The target is Host factor-I protein from Methanosarcinaceae.

Target sequence (residues cited without a prefix): MASNGSDQRMQSFIVEHLLGQDVTVYCGGILTFRGNVKACSDGVLTLEITDGRYSHISVKEIITIQPDNS

Starting antibody Fv (heavy chain H: and light chain L:, each numbered sequentially): VH: EVQLVQSGAEVKKPGSSVKVSCKASGGTITIYFTSWVRQAPGQGLEWMGGIIIFLERINYAQKFQGRVTITADESTSTAYMELSSLRSEDTAVYYCARLGPGFDLAFASWGQGTLVTVSS VL: NFMLTQPHSVSESPGKTVTISCTRSSGSIGSAYVYWYQQRPGSAPTTVIYRNSNRPSGVPDRFSGSIDSSSNSASLTISGLKTEDEADYYCQSLGTSEISYVFGGGTKLTVL

The two are predicted to dock like this:
Amino acid sequence: MASNGSDQRMQSFIVEHLLGQDVTVYCGGILTFRGNVKACSDGVLTLEITDGRYSHISVKEIITIQPDNS
Amino acid sequence: EVQLVQSGAEVKKPGSSVKVSCKASGGTITIYFTSWVRQAPGQGLEWMGGIIIFLERINYAQKFQGRVTITADESTSTAYMELSSLRSEDTAVYYCARLGPGFDLAFASWGQGTLVTVSS
Amino acid sequence: NFMLTQPHSVSESPGKTVTISCTRSSGSIGSAYVYWYQQRPGSAPTTVIYRNSNRPSGVPDRFSGSIDSSSNSASLTISGLKTEDEADYYCQSLGTSEISYVFGGGTKLTVL
């Protein structure tokens, strides 16, 4: 099955620590996404790139995610 | 800024193991990717592996798979790298390095390095 | 995976410009970002370029990075060379769908 403990831990981390923060998300190669964390549910991270534009990233594709500010 | 402070130099015999520590001061390592990079005398940088403690995610370079173990202690903000079955070609300075805000996937902070000498 | 090849050494006079190349052996140079590190003798490396061409705060604008798809390479260019720029320089890229860091062999820059 696609969901595993690693995916659930990533989603919990994002919800508990990163909501509302600007982040950088790395998914391999040059797949680097930056935005503000709006939601993470059902295995999907929602980032706001600019007003009214969003990226939807599958949690299972996330290799790392970090806040952009200290 | 976070400061990464590593354990002191070590002299080891071939066939033994070494464990190097990297303690974060003024910050944490639990949510940032923290890596180990070594540099043999007069040689270049070589990535060994890294960890994000909070995600329980560990990545090892293929060359070191089976000989390197990377662990951490969240309560002390300390990462560890253990290299087993040491050989003379493992003589190197071992650095820990951490990603940081604003540097994306570059290593923003580096420890001072730990010289490990393997000799009989 | 792939290798990143750098010249072993380069030298140039103070005030001049030097370019250090970083050639990727397989796959496109543009398929992953390139990062550059400066390492002065006896010190840990520091980042001078991230994501091909960006400078961290505190790095002088005489340092610049670029990508050239036709030669399958990245370049670090340092203009207005100062004696303090004498160091080893490493390029680095990320390799696979997992985190895997690939470093170039390093270039010793001598400022004569």

All structures and outcomes here are computed predictions, and none has been checked by experiment.

Trial 1. What happens when H:D104W in CDR-H3 and L:A32W in CDR-L1 add two tryptophans?

Result: The design ranks worse than the start, which remains the current lead. Originally H:D104 only grazes target T24, R34 and Q66, and L:A32 sits at the edge of the target loop at G29 and I30. The mutant cannot be placed reliably on the target, so neither ring can be singled out as the cause.

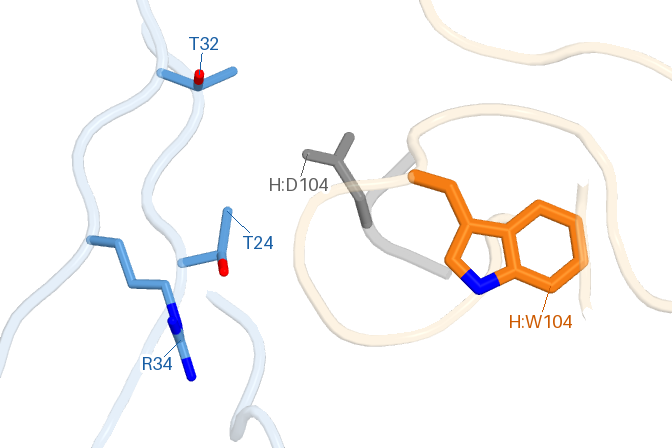
H:D104W near target T24, T32 and R34, with the old side chain gray, the new one orange and target residues blue. These views use one predicted model apiece and draw its polar contacts as dashes; the text goes by what most predictions agree on, which may be fewer bonds.

Trial 2. How does H:D104T fare alongside L:E98A in CDR-L3?

Result: Predicted binding is essentially unchanged, and neither mutation is kept. The threonine rests against target strand residues T24 and T32, while the alanine gives up the glutamate's faint contact with I63. Removing these two negative charges brings no net benefit.

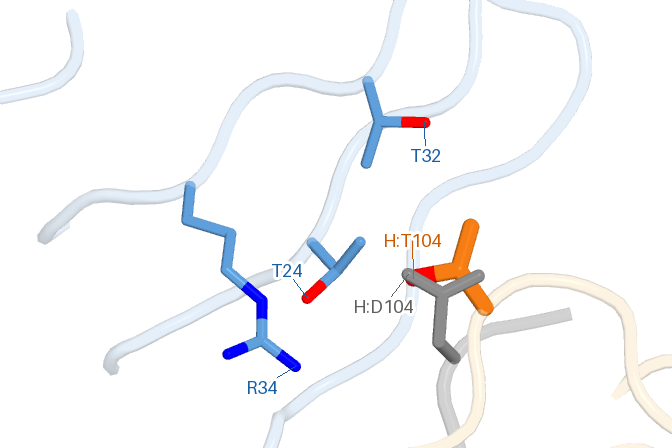
H:D104T beside target T24, T32 and R34.

Trial 3. What follows from H:R57S in CDR-H2 together with L:E98Q?

Result: The modelled interface deteriorates, and the pair is dropped. H:R57 donates hydrogen bonds to target S6 and to the backbone of I62 and I63, whereas L:E98 hardly reaches I63. Serine is probably too short to span the arginine's partners, though the mutant has no dependable pose to confirm this.

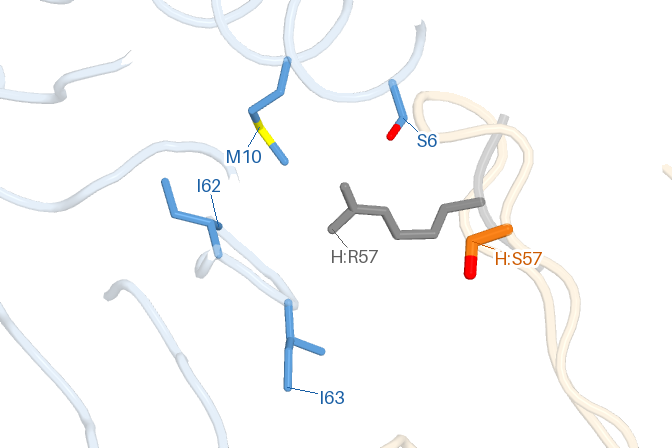
H:R57S with target S6, M10, I62 and I63.

Trial 4. What about H:R57Q, paired with L:T96E in CDR-L3?

Result: This ranks worse than the current lead. Glutamine can form hydrogen bonds but lacks arginine's reach and charge, and L:T96E puts an acid where threonine brushes target G29. The binding geometry is uncertain, so either could be responsible.

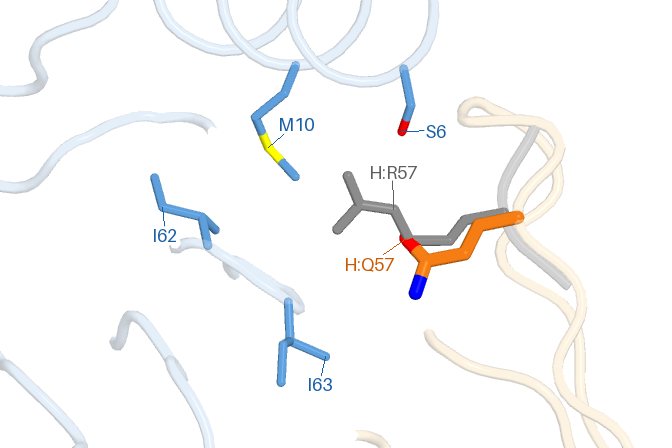
H:R57Q with target S6, M10, I62 and I63.

Trial 5. How does the design respond to H:L55Y in CDR-H2 and H:P101L in CDR-H3?

Result: Predicted binding is reduced. In the current lead, H:L55 lies against R9, M10 and F13 on the target helix, and H:P101 meets N69 and S70. Tyrosine might crowd the helix, or losing proline might loosen the loop, but no trustworthy pose emerges to test either idea.

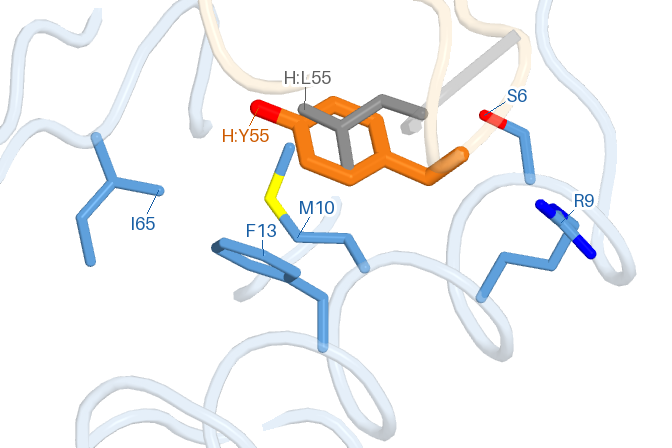
H:L55Y by target R9, M10 and F13.

Trial 6. What comes of combining H:R57T with L:Y33R in CDR-L1?

Result: The combination ranks worse. Threonine is unlikely to reproduce the hydrogen bonds of H:R57, and L:Y33R replaces a ring lying on the hydrophobic target I30 with a charged side chain. Both explanations are inferences, since the mutant's placement is unresolved.

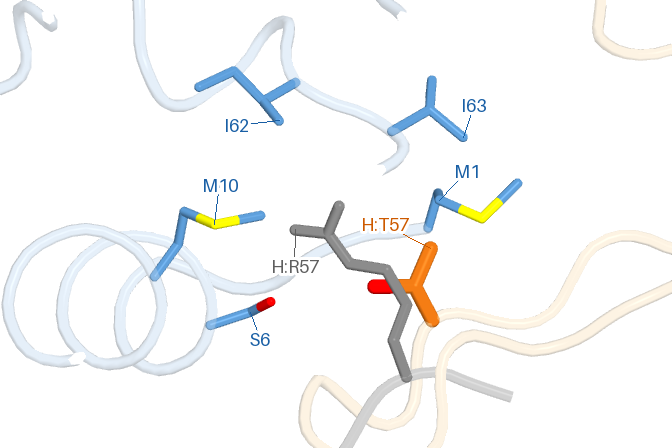
H:R57T near target S6, M10, I62 and I63.

Trial 7. What is the effect of enlarging two side chains with H:I31W in CDR-H1 and L:A32M?

Result: The modelled interface deteriorates, leaving the start as the current lead. H:I31 nestles against target F13 and P67, where tryptophan may be too bulky, and L:A32 only skims G29 and I30. The new contacts cannot be assigned with confidence.

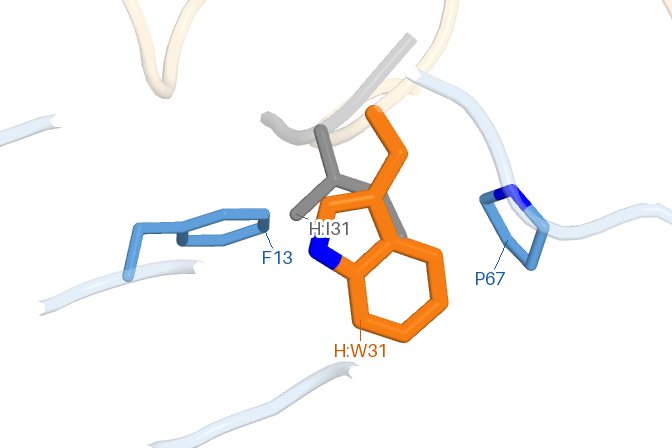
H:I31W next to target F13 and P67.

Trial 8. How do H:L55I, L:S31D, L:Y33W and L:S97G perform together?

Result: Predicted binding is improved, and all four mutations enter the current lead. H:I55 keeps the leucine's packing with target R9 and M10 but not F13. In CDR-L1, L:W33 covers I30 as tyrosine did, and L:D31 stays marginal to G29 and I30. In CDR-L3, L:G97 loses a slight touch on I63. These contacts do not explain the gain, and no one mutation can take the credit.

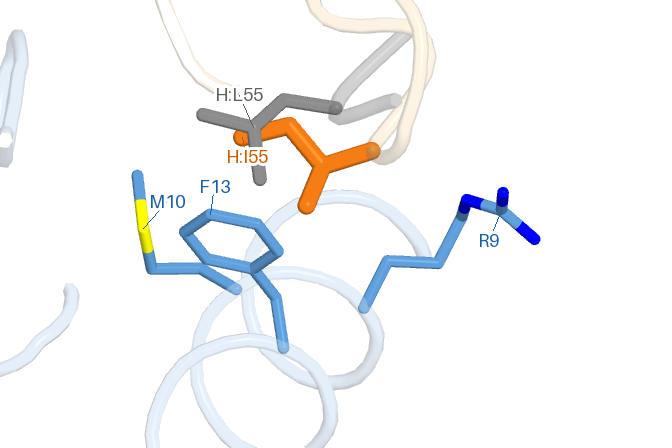
H:L55I against target R9, M10 and F13.

Trial 9. What does H:D104W do in this background, accompanied by H:I29P in CDR-H1?

Result: The design ranks worse and is set aside. Neither isoleucine nor proline at H:29 holds a lasting target contact, and H:W104 finds none where aspartate grazed T24, T32 and Q66. Elsewhere, target R9 loses a hydrogen bond from the H:F54 backbone and a salt bridge with H:E74, which may account for the decline.

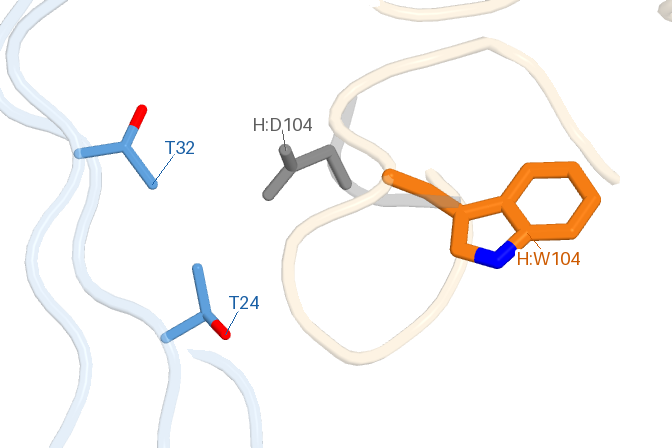
H:D104W with target T24 and T32.

Trial 10. What if H:L99D in CDR-H3 is combined with the reversion L:W33Y?

Result: The modelled interface improves, making this the current lead. H:D99 forms a hydrogen bond with target Q66, which leucine scarcely reached. L:Y33 keeps the contact with I30, adds Y26, and forms hydrogen bonds with T32 and the I30 backbone. Both new side chains plausibly suit the polar groups along these strands.

The pose also shifts. H:I31 gains packing and a backbone hydrogen bond with Q66, and H:F54 reaches M10 but loses its bond to R9, while H:R57 lets go of S6 and D7. The gain belongs to the pair and this rearrangement together.

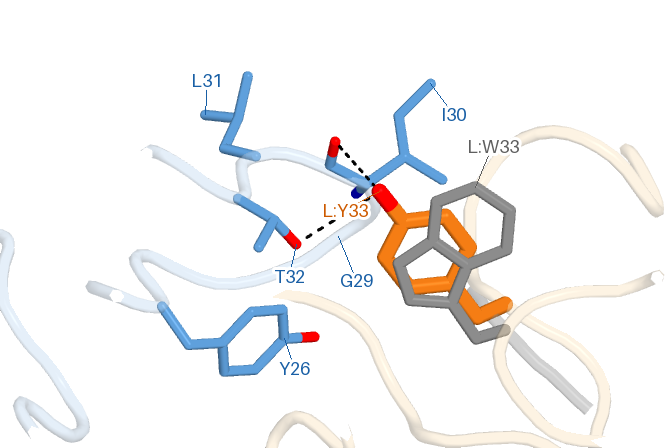
L:W33Y among target Y26, I30 and T32.

Trial 11. How does H:D104W fare when joined by H:F54V in CDR-H2?

Result: The pair ranks better and is carried into the current lead. H:W104 gives up the aspartate's hydrogen bond to target T32 but spreads across T24, Y26, T32, T64 and Q66, a strand surface suited to a broad, flat ring. The smaller H:V54 keeps F13 and releases M10. Meanwhile H:I29 reaches F13, H:I31 trades Q66 and P67 for M10, and H:R57 regains its bond to S6.

The same tryptophan features in the poorer designs of trials 1 and 9, so its value probably depends on the pose and the accompanying mutations.

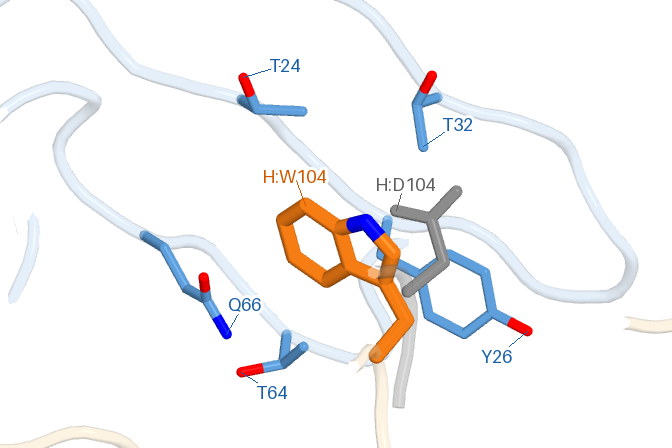
H:D104W with target T24, Y26, T32, T64 and Q66.

Trial 12. What happens with H:R57H and H:W104L?

Result: Predicted binding is reduced, so the current lead stands. Histidine only brushes target S6, losing arginine's hydrogen bonds to S6, I62 and I63 and its salt bridge with D7. Leucine still covers T24, Y26 and T32 but misses T64 and Q66. Gains elsewhere, including hydrogen bonds from the H:I55 backbone to S6 and from H:D99 to Q66, apparently do not compensate.

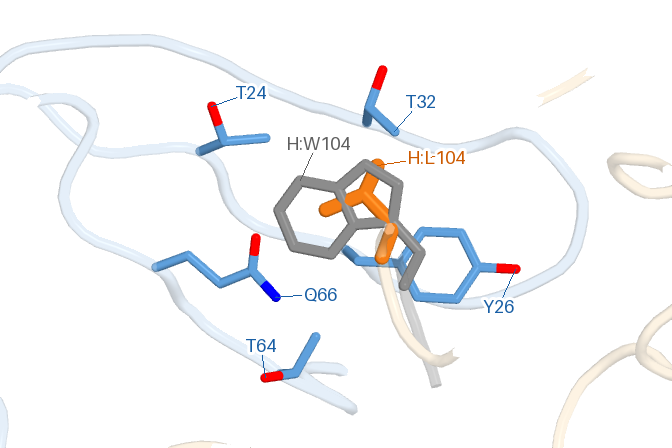
H:W104L with target T24, Y26, T32, T64 and Q66.

Trial 13. Where do H:R57N, L:G30L, L:D31N and L:I99L take the design?

Result: It ranks far worse. H:N57 still touches target S6 but has neither the arginine's hydrogen bonds nor its salt bridge. In CDR-L3, L:L99 loses the isoleucine's contact with I63, while both CDR-L1 positions remain peripheral. H:I31 also leaves M10, although H:L105 gains Y26. Losing the arginine is a likely contributor, but its share cannot be separated.

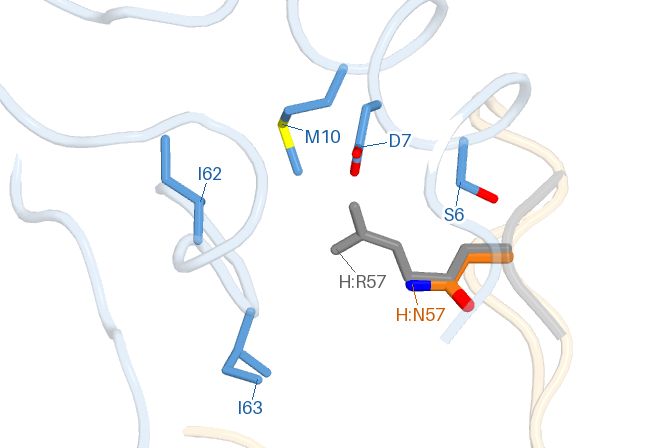
H:R57N near target S6, D7, I62 and I63.

Trial 14. What do the conservative mutations H:T30S in CDR-H1 and H:I55L produce?

Result: The ranking is about the same, and the current lead is retained. H:30 has no stable target contact with either side chain. H:L55 preserves packing with R9 and M10 but lacks the backbone hydrogen bond to R9, and L:I99 slips off I63. These losses seem tolerable here.

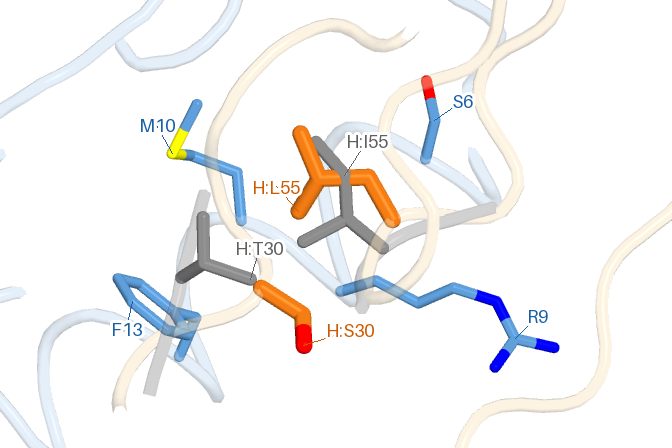
H:I55L and H:T30S, shown with target S6, R9, M10 and F13.

Trial 15. And if H:I55L is paired with L:A32W?

Result: The modelled interface deteriorates. H:L55 behaves as before, while L:W32 presses onto target G28 and G29, a loop that alanine only skimmed. H:L105 gains Y26, but packing is lost between H:I29 and F13, H:R57 and S6, and L:I99 and I63. Since H:I55L is tolerated in trial 14, the tryptophan is the likelier cause, perhaps by nudging the binder out of position.

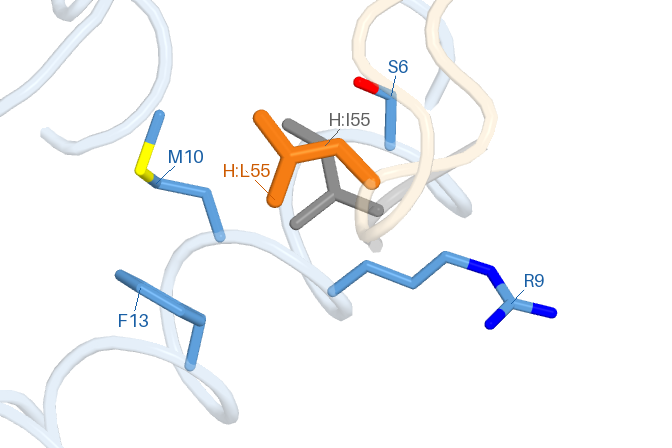
H:I55L beside target S6, R9, M10 and F13.

Trial 16. How does H:I55L do with H:I29P instead?

Result: Predicted binding stays roughly level, and the mutations are not adopted. Proline gives up the isoleucine's contacts with target F13 and H17, and H:L55 again holds R9 and M10 without the backbone bond. H:I31 leaves M10 and L:I99 leaves I63. The contacts do not reveal why this costs so little.

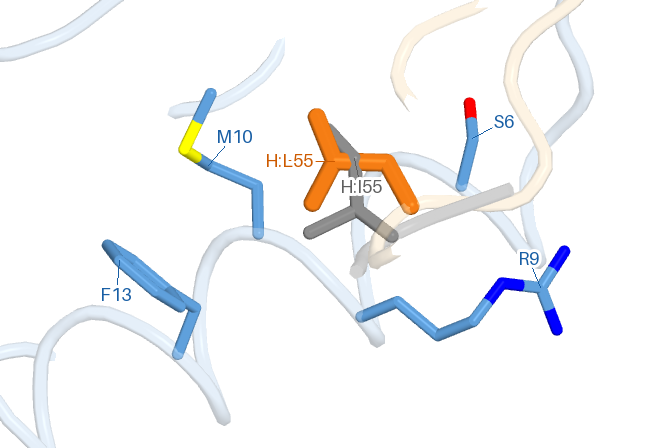
H:I55L and target helix residues S6, R9, M10 and F13.

Trial 17. What is the outcome of H:D99P with L:A32T?

Result: The variant ranks worse than the current lead. H:D99 is by now only in light contact with target T64 and Q66, and proline loses even that. L:T32 remains as peripheral as alanine. H:W104 comes away from T64 and H:I29 from F13, while H:L105 gains Y26. Proline may reshape CDR-H3, though its effect is not isolated.

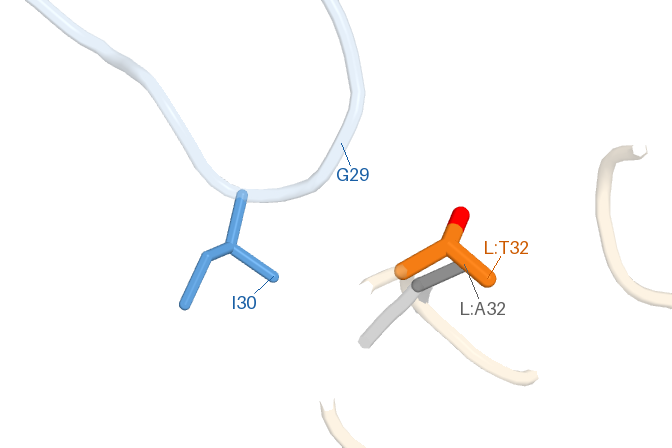
L:A32T by target G29 and I30.

Trial 18. What results from H:I31D, H:I55L, H:W104F and L:D31S together?

Result: Predicted binding is sharply reduced, and the set is discarded. H:D31 keeps target F13 but loses M10, I65 and the backbone hydrogen bond to T64, plausibly because a charge fits poorly in this hydrophobic patch. H:F104 retains the tryptophan's partners except T64, H:L55 lacks the bond to R9, and L:S31 stays at the margin. L:Y33 gains Y26, but H:I29 leaves F13, and H:R57 loses its S6 packing and D7 salt bridge.

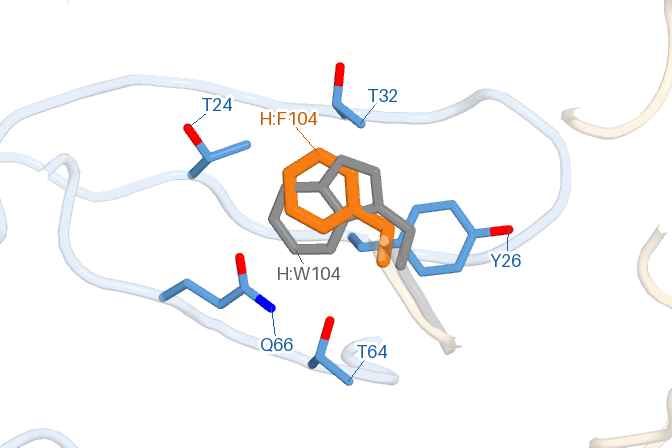
H:W104F with target T24, Y26, T32, T64 and Q66.

Which design comes out best overall?

The design from trial 11 ranks far better than the start, with a moderately confident predicted interface. It carries H:F54V, H:L55I, H:L99D, H:D104W, L:S31D and L:S97G.

Final sequence: VH: EVQLVQSGAEVKKPGSSVKVSCKASGGTITIYFTSWVRQAPGQGLEWMGGIIIVIERINYAQKFQGRVTITADESTSTAYMELSSLRSEDTAVYYCARDGPGFWLAFASWGQGTLVTVSS VL: NFMLTQPHSVSESPGKTVTISCTRSSGSIGDAYVYWYQQRPGSAPTTVIYRNSNRPSGVPDRFSGSIDSSSNSASLTISGLKTEDEADYYCQSLGTGEISYVFGGGTKLTVL

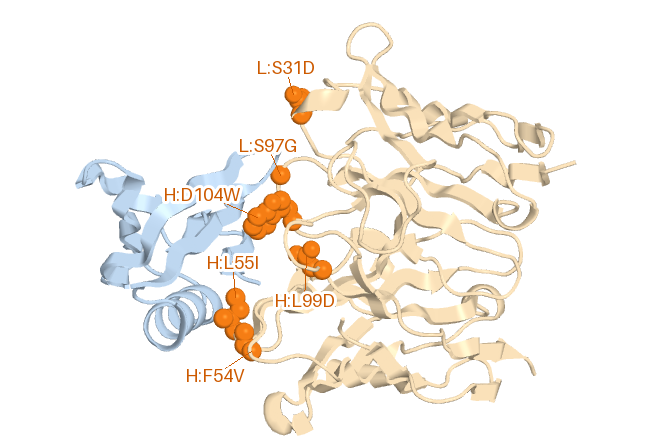
The final complex, with the target pale blue, the binder pale orange and side chains that differ from the start as orange spheres.

What does this target want from a binder?

The predictions favor aliphatic side chains against the target helix around M10 and F13, supplied by H:I31, H:V54 and isoleucine or leucine at H:55. Beside them, H:E56 pairs with R9, and the long, positive H:R57 links S6 and D7 to the backbone of I62 and I63.

On the target strands, they favor a broad aromatic at H:104, though only in the setting that includes H:D99 and H:V54. The backbones of H:G100 and H:G102 bond to Q66, while H:L105, L:Y33, L:L94 and L:I99 provide nonpolar cover around Y26, I30 and I63.

The predictions argue against replacing H:R57, enlarging L:A32, or placing aspartate or tryptophan at H:31, tyrosine at H:55 or proline at H:99. Every such design ranks worse, although each carries other mutations that may share the blame.